User: What surface does this minibinder cover on its target, a YciI family protein from Pseudonocardiaceae?

Target: MTPGSTDPHLIERLSVFVLLPTYRASLDEVDALLDDHRDWLDGHCSAGRFLLVGRRVPRDGGFILAADGDRGDLERIAATDPFSTAGLVTYEVLEVLPTGGAPAVLKTLAEHGVAASVPGRQRTTTQRGGPRCTS

Starting design: SSPEERRLERAAERIKQDYRPLGRRMVALRRERKRLAEGGGEDREANEARMKEIDAELKAKLAEHRVLFRRLRGVERELARVRREEAEANQ

Reply: The 91-residue binder lays two helices across an acidic helical stretch of the target, from Glu29 to Asp39 and including hydrophobic Leu33, and a neighboring patch formed by target Pro82, Thr85, Ala86 and Gly87. All structures and changes in binding here are predictions rather than measurements.

User: What happens with the binder swaps Tyr19 to Trp and Met26 to Arg?

Reply: Both sit in the first helix, where Tyr19 rests against and hydrogen-bonds to target Thr85, and Met26 covers target Ala86. The calculation strongly disfavors this mutant, so the start remains the running best. No reliable binding arrangement emerges. A larger ring may crowd the site, or a charge may suit the alanine's methyl group poorly.

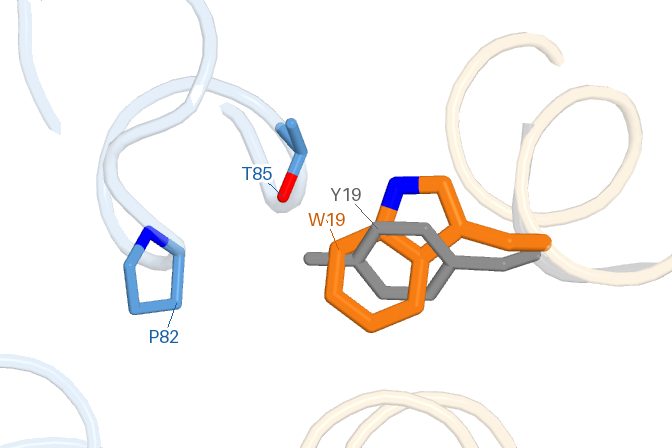
Tyr19 to Trp on the earlier pose near target Pro82 and Thr85, with the old side chain gray, the new one orange and target residues blue. Each close-up shows one of several predicted models, with close polar atoms joined by dashes; the description keeps to bonds found in a majority of the models.

User: And Tyr19 to Leu with Arg70 to Ala?

Reply: Tyr19 contacts target Thr85, while Arg70, in the second helix, forms a salt bridge with target Asp36. This mutant is more likely to bind, by the model, and becomes the running best. Leu19 only grazes target Thr85, Ala70 has no lasting contact, and binder Arg77 loses its bridge to target Asp39. However, binder Arg30 gains packing against target Ala25, and binder His65 adds packing against target Thr85 and a hydrogen bond to the target's Ala86 backbone. Smaller side chains may let these residues settle closer.

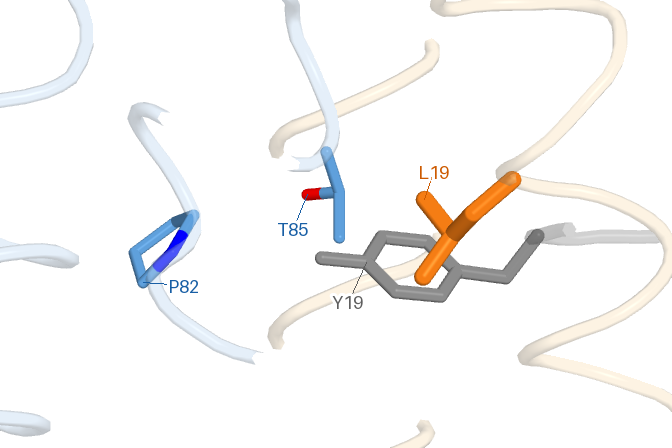
Tyr19 to Leu beside target Pro82 and Thr85.

User: What about Leu19 to Tyr with Ala46 to Lys?

Reply: Leu19 skims target Thr85, and Ala46, in the second helix, has no steady partner on the target. The pair is heavily disfavored by the calculation. Tyr19 lies against target Thr85 again, without its original hydrogen bond. The ring may fit poorly, though the lysine could also be responsible.

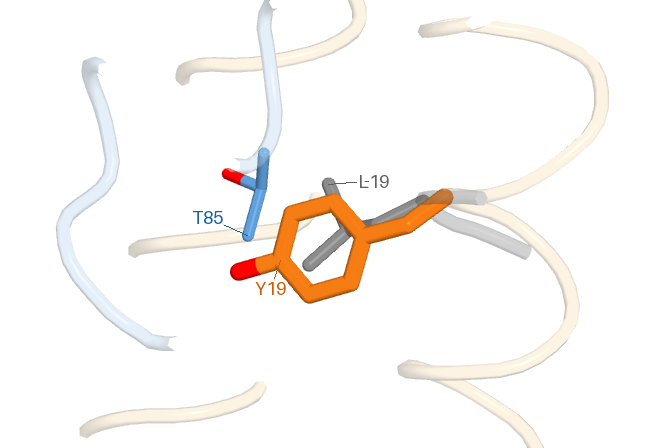
Leu19 to Tyr beside target Thr85.

User: How do Leu58 to Asn and Leu62 to Glu fare?

Reply: In the second helix, Leu58 brushes target Glu29, and Leu62 sits against target Glu29 and Leu33. By the model, binding is far less likely, and no dependable pose is found. Glu62 would plausibly remove hydrophobic cover while setting one negative charge beside another.

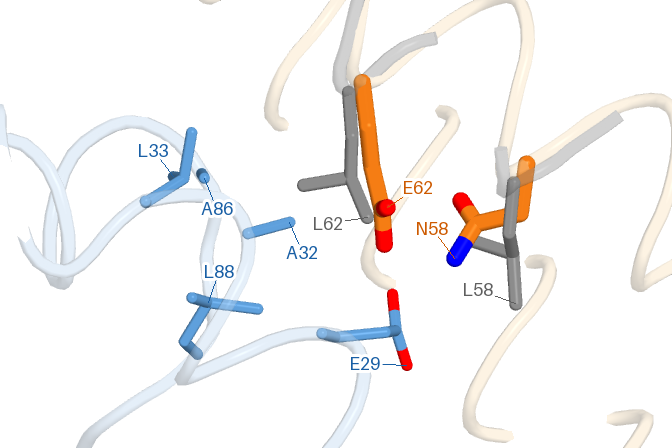
Leu62 to Glu and Leu58 to Asn on the earlier pose, near target Glu29, Ala32 and Leu33.

User: And Met26 to Asp with Arg30 to His?

Reply: Met26 covers target Ala86. Arg30, a helical turn away, touches target Ala25, pairs with target Glu29 and hydrogen-bonds to the backbone of target Ala86 and Gly87. The calculation strongly disfavors the mutant and cannot place it with confidence. Histidine probably lacks the reach and steady charge for that network, and aspartate is a poor partner for a methyl group.

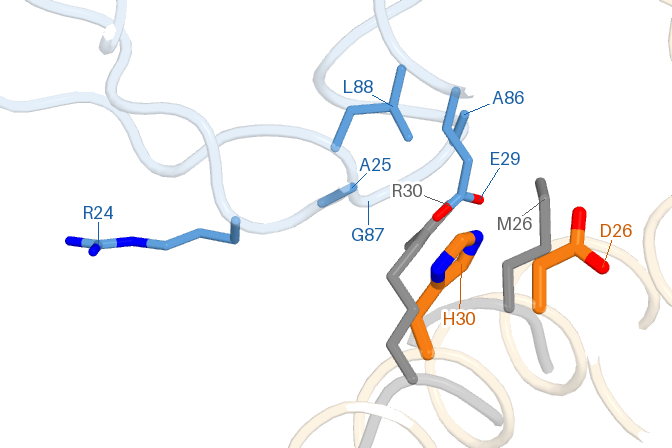
Arg30 to His and Met26 to Asp on the earlier pose, near target Glu29, Ala86 and Gly87.

User: What comes of His65 to Gln with Arg73 to Met?

Reply: In the second helix, His65 nestles against target Pro82, Thr85 and Ala86, hydrogen-bonding to the threonine and the alanine's backbone. Arg73 just reaches target Asp39. This mutant is much less likely to bind, by the model, and its placement is uncertain. Glutamine can form hydrogen bonds too, but may not reproduce the packing of a flat ring.

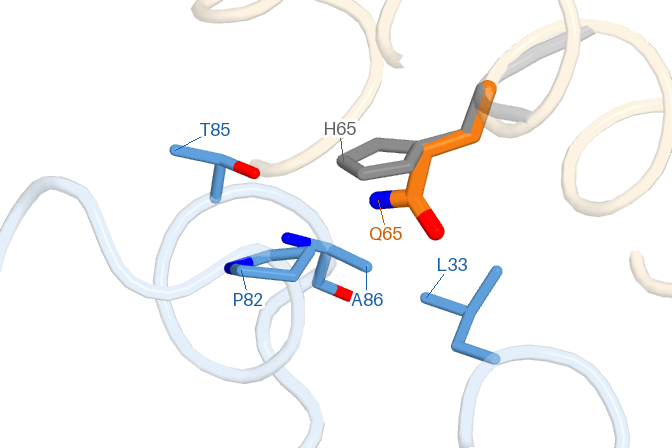
His65 to Gln on the earlier pose, near target Pro82, Thr85 and Ala86.

User: And Arg30 to Met with Phe69 to Met?

Reply: Arg30 links target Glu29 to the target backbone, while Phe69, in the second helix, lies on target Asp36 and Pro82. The swaps are sharply disfavored by the calculation, with no convincing complex. Methionine supplies neither a charge nor an aromatic face, and either loss could matter.

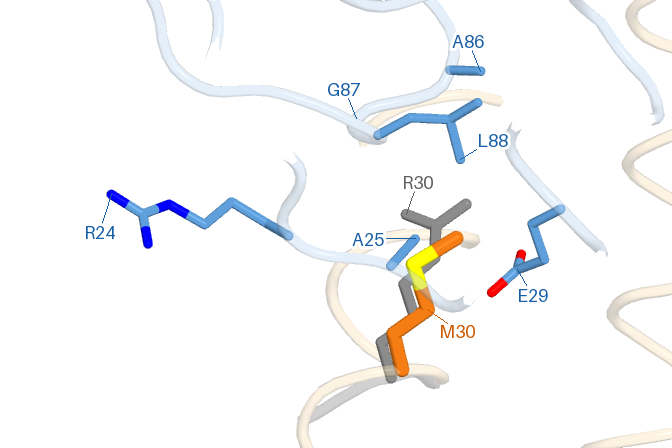
Arg30 to Met on the earlier pose, near target Glu29, Ala86 and Gly87.

User: What about His65 to Leu with Arg73 to Tyr?

Reply: His65 hydrogen-bonds to target Thr85 and Ala86, and Arg73 lightly touches target Asp39. The model rates binding far less likely and settles on no clear pose. Leucine's side chain cannot make those hydrogen bonds, a likely cost, although the tyrosine may contribute.

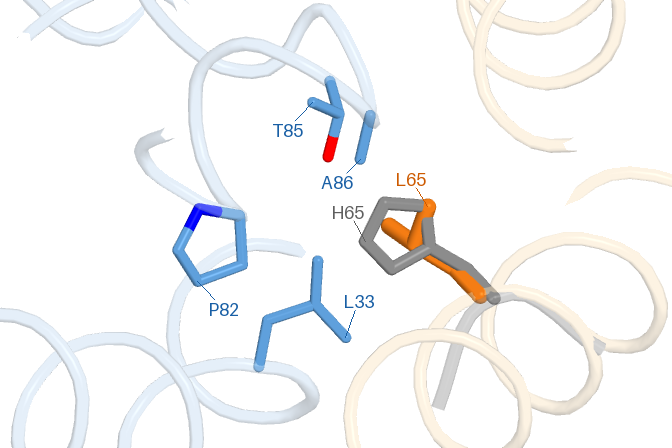
His65 to Leu on the earlier pose, near target Leu33, Thr85 and Ala86.

User: And Leu58 to His with His65 to Trp?

Reply: Leu58 grazes target Glu29, and His65 fits against target Pro82, Thr85 and Ala86. The calculation heavily disfavors this combination, leaving no trustworthy contacts to read. Tryptophan may be too large for the space histidine occupies.

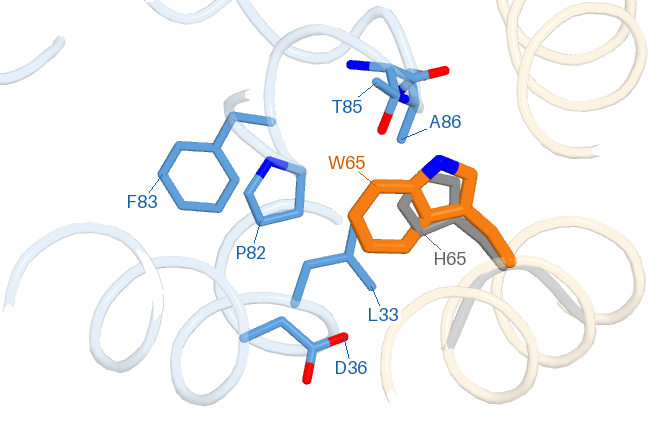
His65 to Trp on the earlier pose, near target Leu33, Pro82, Thr85 and Ala86.

User: How about Leu19 to Ile with Gly23 to Ala?

Reply: Both first-helix residues skim target Thr85, and Gly23 also brushes target Ala86. Binding becomes much less likely, by the model, with no reliable placement. Such faint contacts explain little, though an added methyl or a shifted branch could obstruct a close approach.

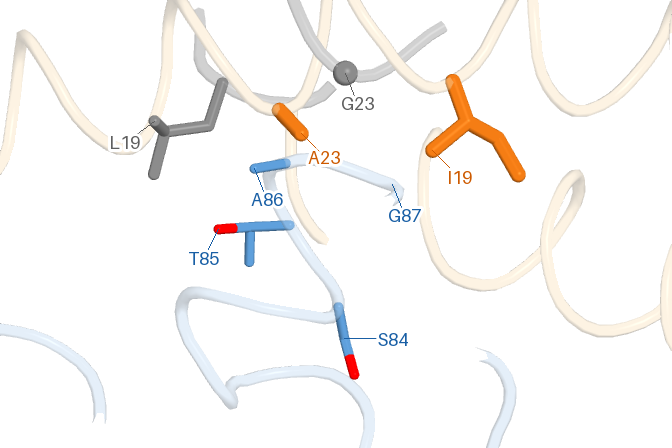
Gly23 to Ala and Leu19 to Ile near target Ser84, Thr85, Ala86 and Gly87.

User: And Arg30 to Lys with Arg66 to Trp?

Reply: Arg30 engages target Glu29, Ala86 and Gly87, while Arg66, in the second helix, leans on target Leu33. The mutant is strongly disfavored by the calculation, and its pose is unresolved. Lysine keeps the charge but lacks arginine's broad hydrogen-bonding head. That difference, or the tryptophan's bulk, may be responsible.

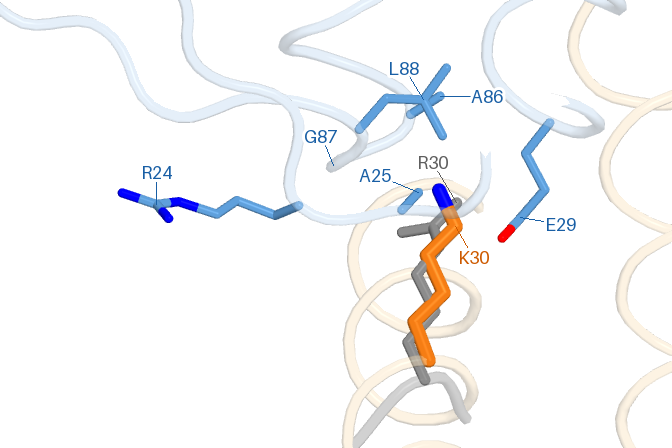
Arg30 to Lys on the earlier pose, near target Glu29, Ala86 and Gly87.

User: What do Arg10 to Ala and Arg20 to Lys do?

Reply: Neither first-helix arginine keeps contact with the target. The calculation favors this mutant, and both swaps join the running best. The new residues make no steady target contact either, so contacts do not explain the gain.

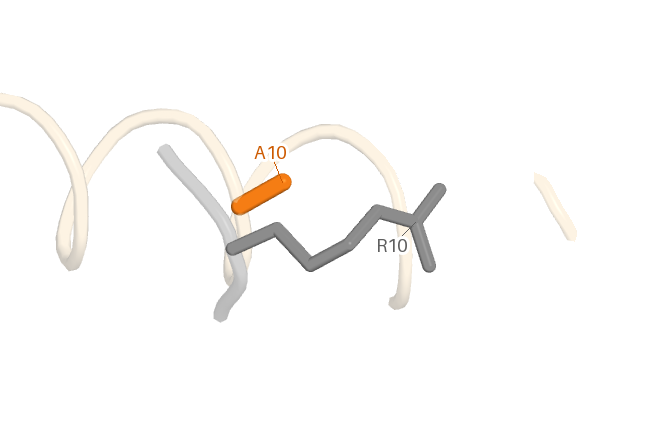
Arg10 to Ala, with no target residue close enough to be drawn.

User: And binder Arg24 to Glu with His65 to Leu?

Reply: Arg24, in the first helix, has no lasting target contact. His65 keeps its hydrogen bonds and now touches target Leu33 as well. By the model, this mutant is far less likely to bind. Glu24 finds no partner, and Leu65 retains only packing against target Leu33 and Ala86. Binder Arg30 loses target Ala25 and its hydrogen bond to target Gly87, and binder Leu58 loses its packing against target Glu29. New contacts from binder Arg66, Phe69 and Arg73 to target Asp36, Thr85 and Asp39, respectively, apparently do not compensate. Histidine's hydrogen bonds may help align the whole interface.

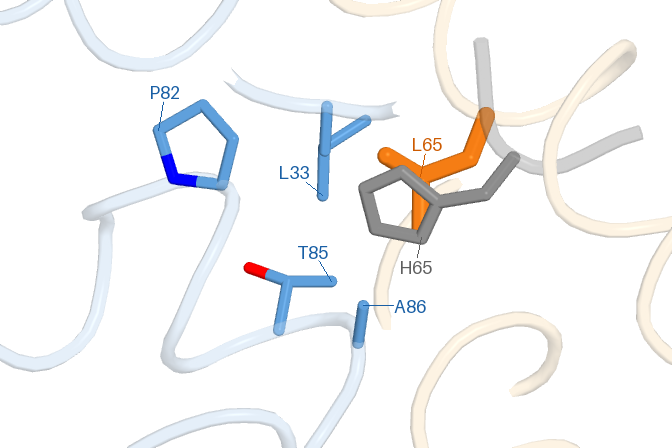
His65 to Leu among target Leu33, Pro82, Thr85 and Ala86.

User: What about Leu19 to Thr with Arg31 to Glu?

Reply: Leu19 grazes target Thr85, and Arg31, also in the first helix, has no stable target contact. The pair is favored by the calculation and carried into the running best. Thr19 still only brushes target Thr85, and Glu31 gains no partner. A small polar residue may suit the rim, but the contacts give no clear reason.

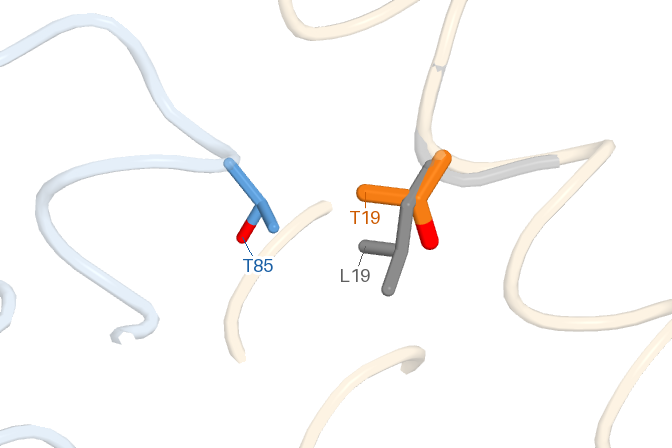
Leu19 to Thr beside target Thr85.

User: And Arg30 to Phe with Phe69 to Glu?

Reply: Arg30 spans target Ala25, Glu29, Ala86 and Gly87, and Phe69 covers target Asp36 and Pro82. The model finds this mutant much less likely to bind and offers no credible pose. Phe30 cannot form the salt bridge, and Glu69 would probably repel target Asp36.

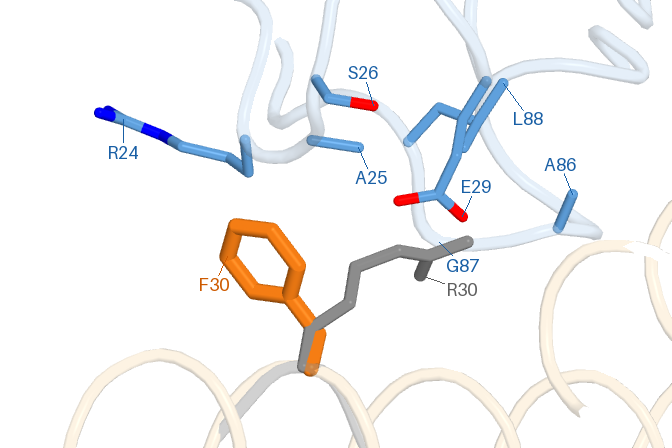
Arg30 to Phe on the earlier pose, near target Ala25, Glu29 and Gly87.

User: How do Thr19 to Asp and Leu62 to Met fare?

Reply: Thr19 skims target Thr85, and Leu62 rests on target Glu29 and Leu33. The calculation sharply disfavors them, and the binder's position is uncertain. Aspartate may be unwelcome near an acidic target, or flexible methionine may fill leucine's place poorly.

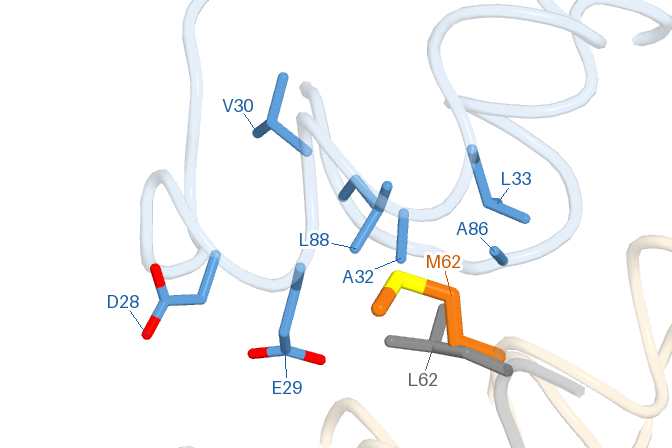
Leu62 to Met on the earlier pose, near target Glu29, Ala32 and Leu33.

User: And Val27 to Ser with Leu58 to Val?

Reply: Val27, in the first helix, just reaches target Gly87, while Leu58 lies against target Glu29. This mutant is less likely to bind, by the model. Ser27 and Val58 keep those contacts, but binder His65 loses its packing against target Leu33. The smaller side chains may loosen the fit.

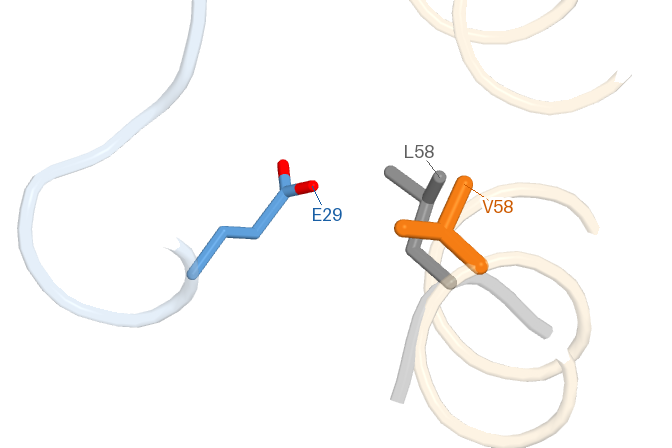
Leu58 to Val beside target Glu29.

User: What about Thr19 to His with His65 to Phe?

Reply: Thr19 brushes target Thr85, while His65 touches target Leu33 and Pro82 and hydrogen-bonds to target Thr85 and Ala86. The swaps are heavily disfavored by the calculation, with no dependable arrangement. Phenylalanine offers a ring without nitrogens, suggesting that packing alone is insufficient, though His19 may share the blame.

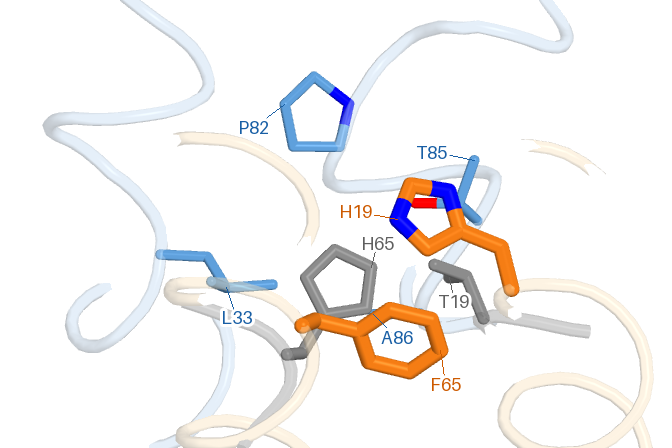
His65 to Phe and Thr19 to His near target Leu33, Pro82, Thr85 and Ala86.

User: And Leu58 to Ile with Leu62 to Ile?

Reply: Both leucines lean on target Glu29, and Leu62 also meets target Leu33. Binding is about equally likely, by the model, and the running best stays. Both isoleucines contact target Glu29. Binder positions 62 and 65 lose their packing against target Leu33, while binder Val27 settles onto target Gly87. Similar branched hydrophobic residues seem to be tolerated.

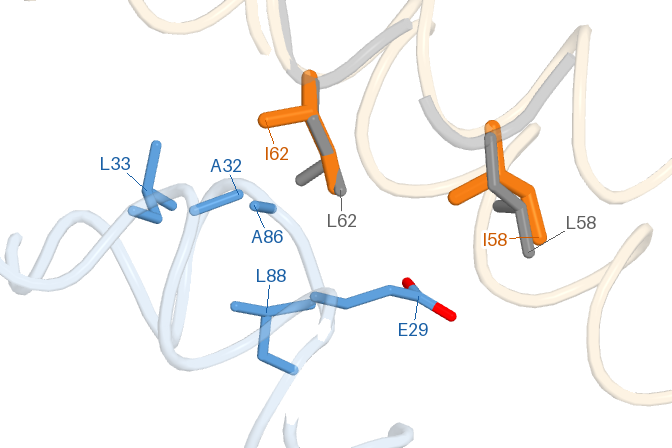
Leu62 to Ile and Leu58 to Ile near target Glu29, Ala32 and Leu33.

User: Where does that leave the design?

Reply: The overall best carries Arg10 to Ala, Tyr19 to Thr, Arg20 to Lys, Arg31 to Glu and Arg70 to Ala. The calculation strongly favors it over the start and predicts its interface with confidence.

Final design: SSPEERRLEAAAERIKQDTKPLGRRMVALREERKRLAEGGGEDREANEARMKEIDAELKAKLAEHRVLFARLRGVERELARVRREEAEANQ

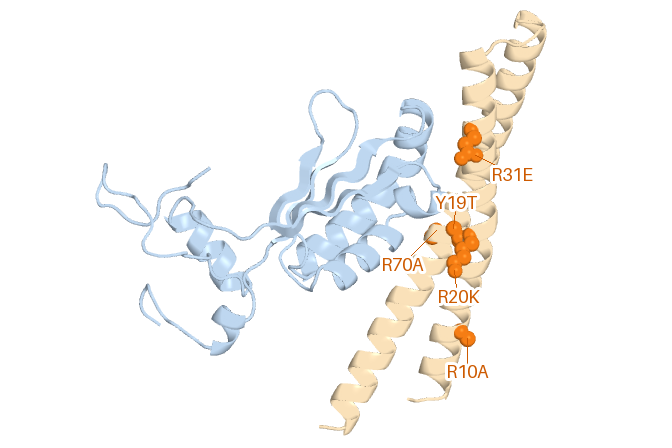
The whole final complex, with the target pale blue, the binder pale orange and side chains that differ from the start as orange spheres.

User: What does this target want from a binder?

Reply: The predictions favor arginine at binder position 30, joining target Glu29 to the backbone of target Ala86 and Gly87, and histidine at 65, combining ring packing with hydrogen bonds to target Thr85 and Ala86. Around them they favor hydrophobic cover: Met26 on target Ala86, leucine or isoleucine at 58 and 62 by target Glu29, and Phe69 on target Asp36 and Pro82. Binder Arg66 rests on target Leu33, and binder Arg73 pairs with target Asp39. At the rim, the favored designs have leucine or threonine at 19, keep Gly23 and do without the Arg70 salt bridge.

The predictions disfavor mutants that replace Arg30 or His65, put rings at 19, or place acidic residues at 19, 26, 62 or 69. Because the swaps come in pairs, each position's role remains an inference.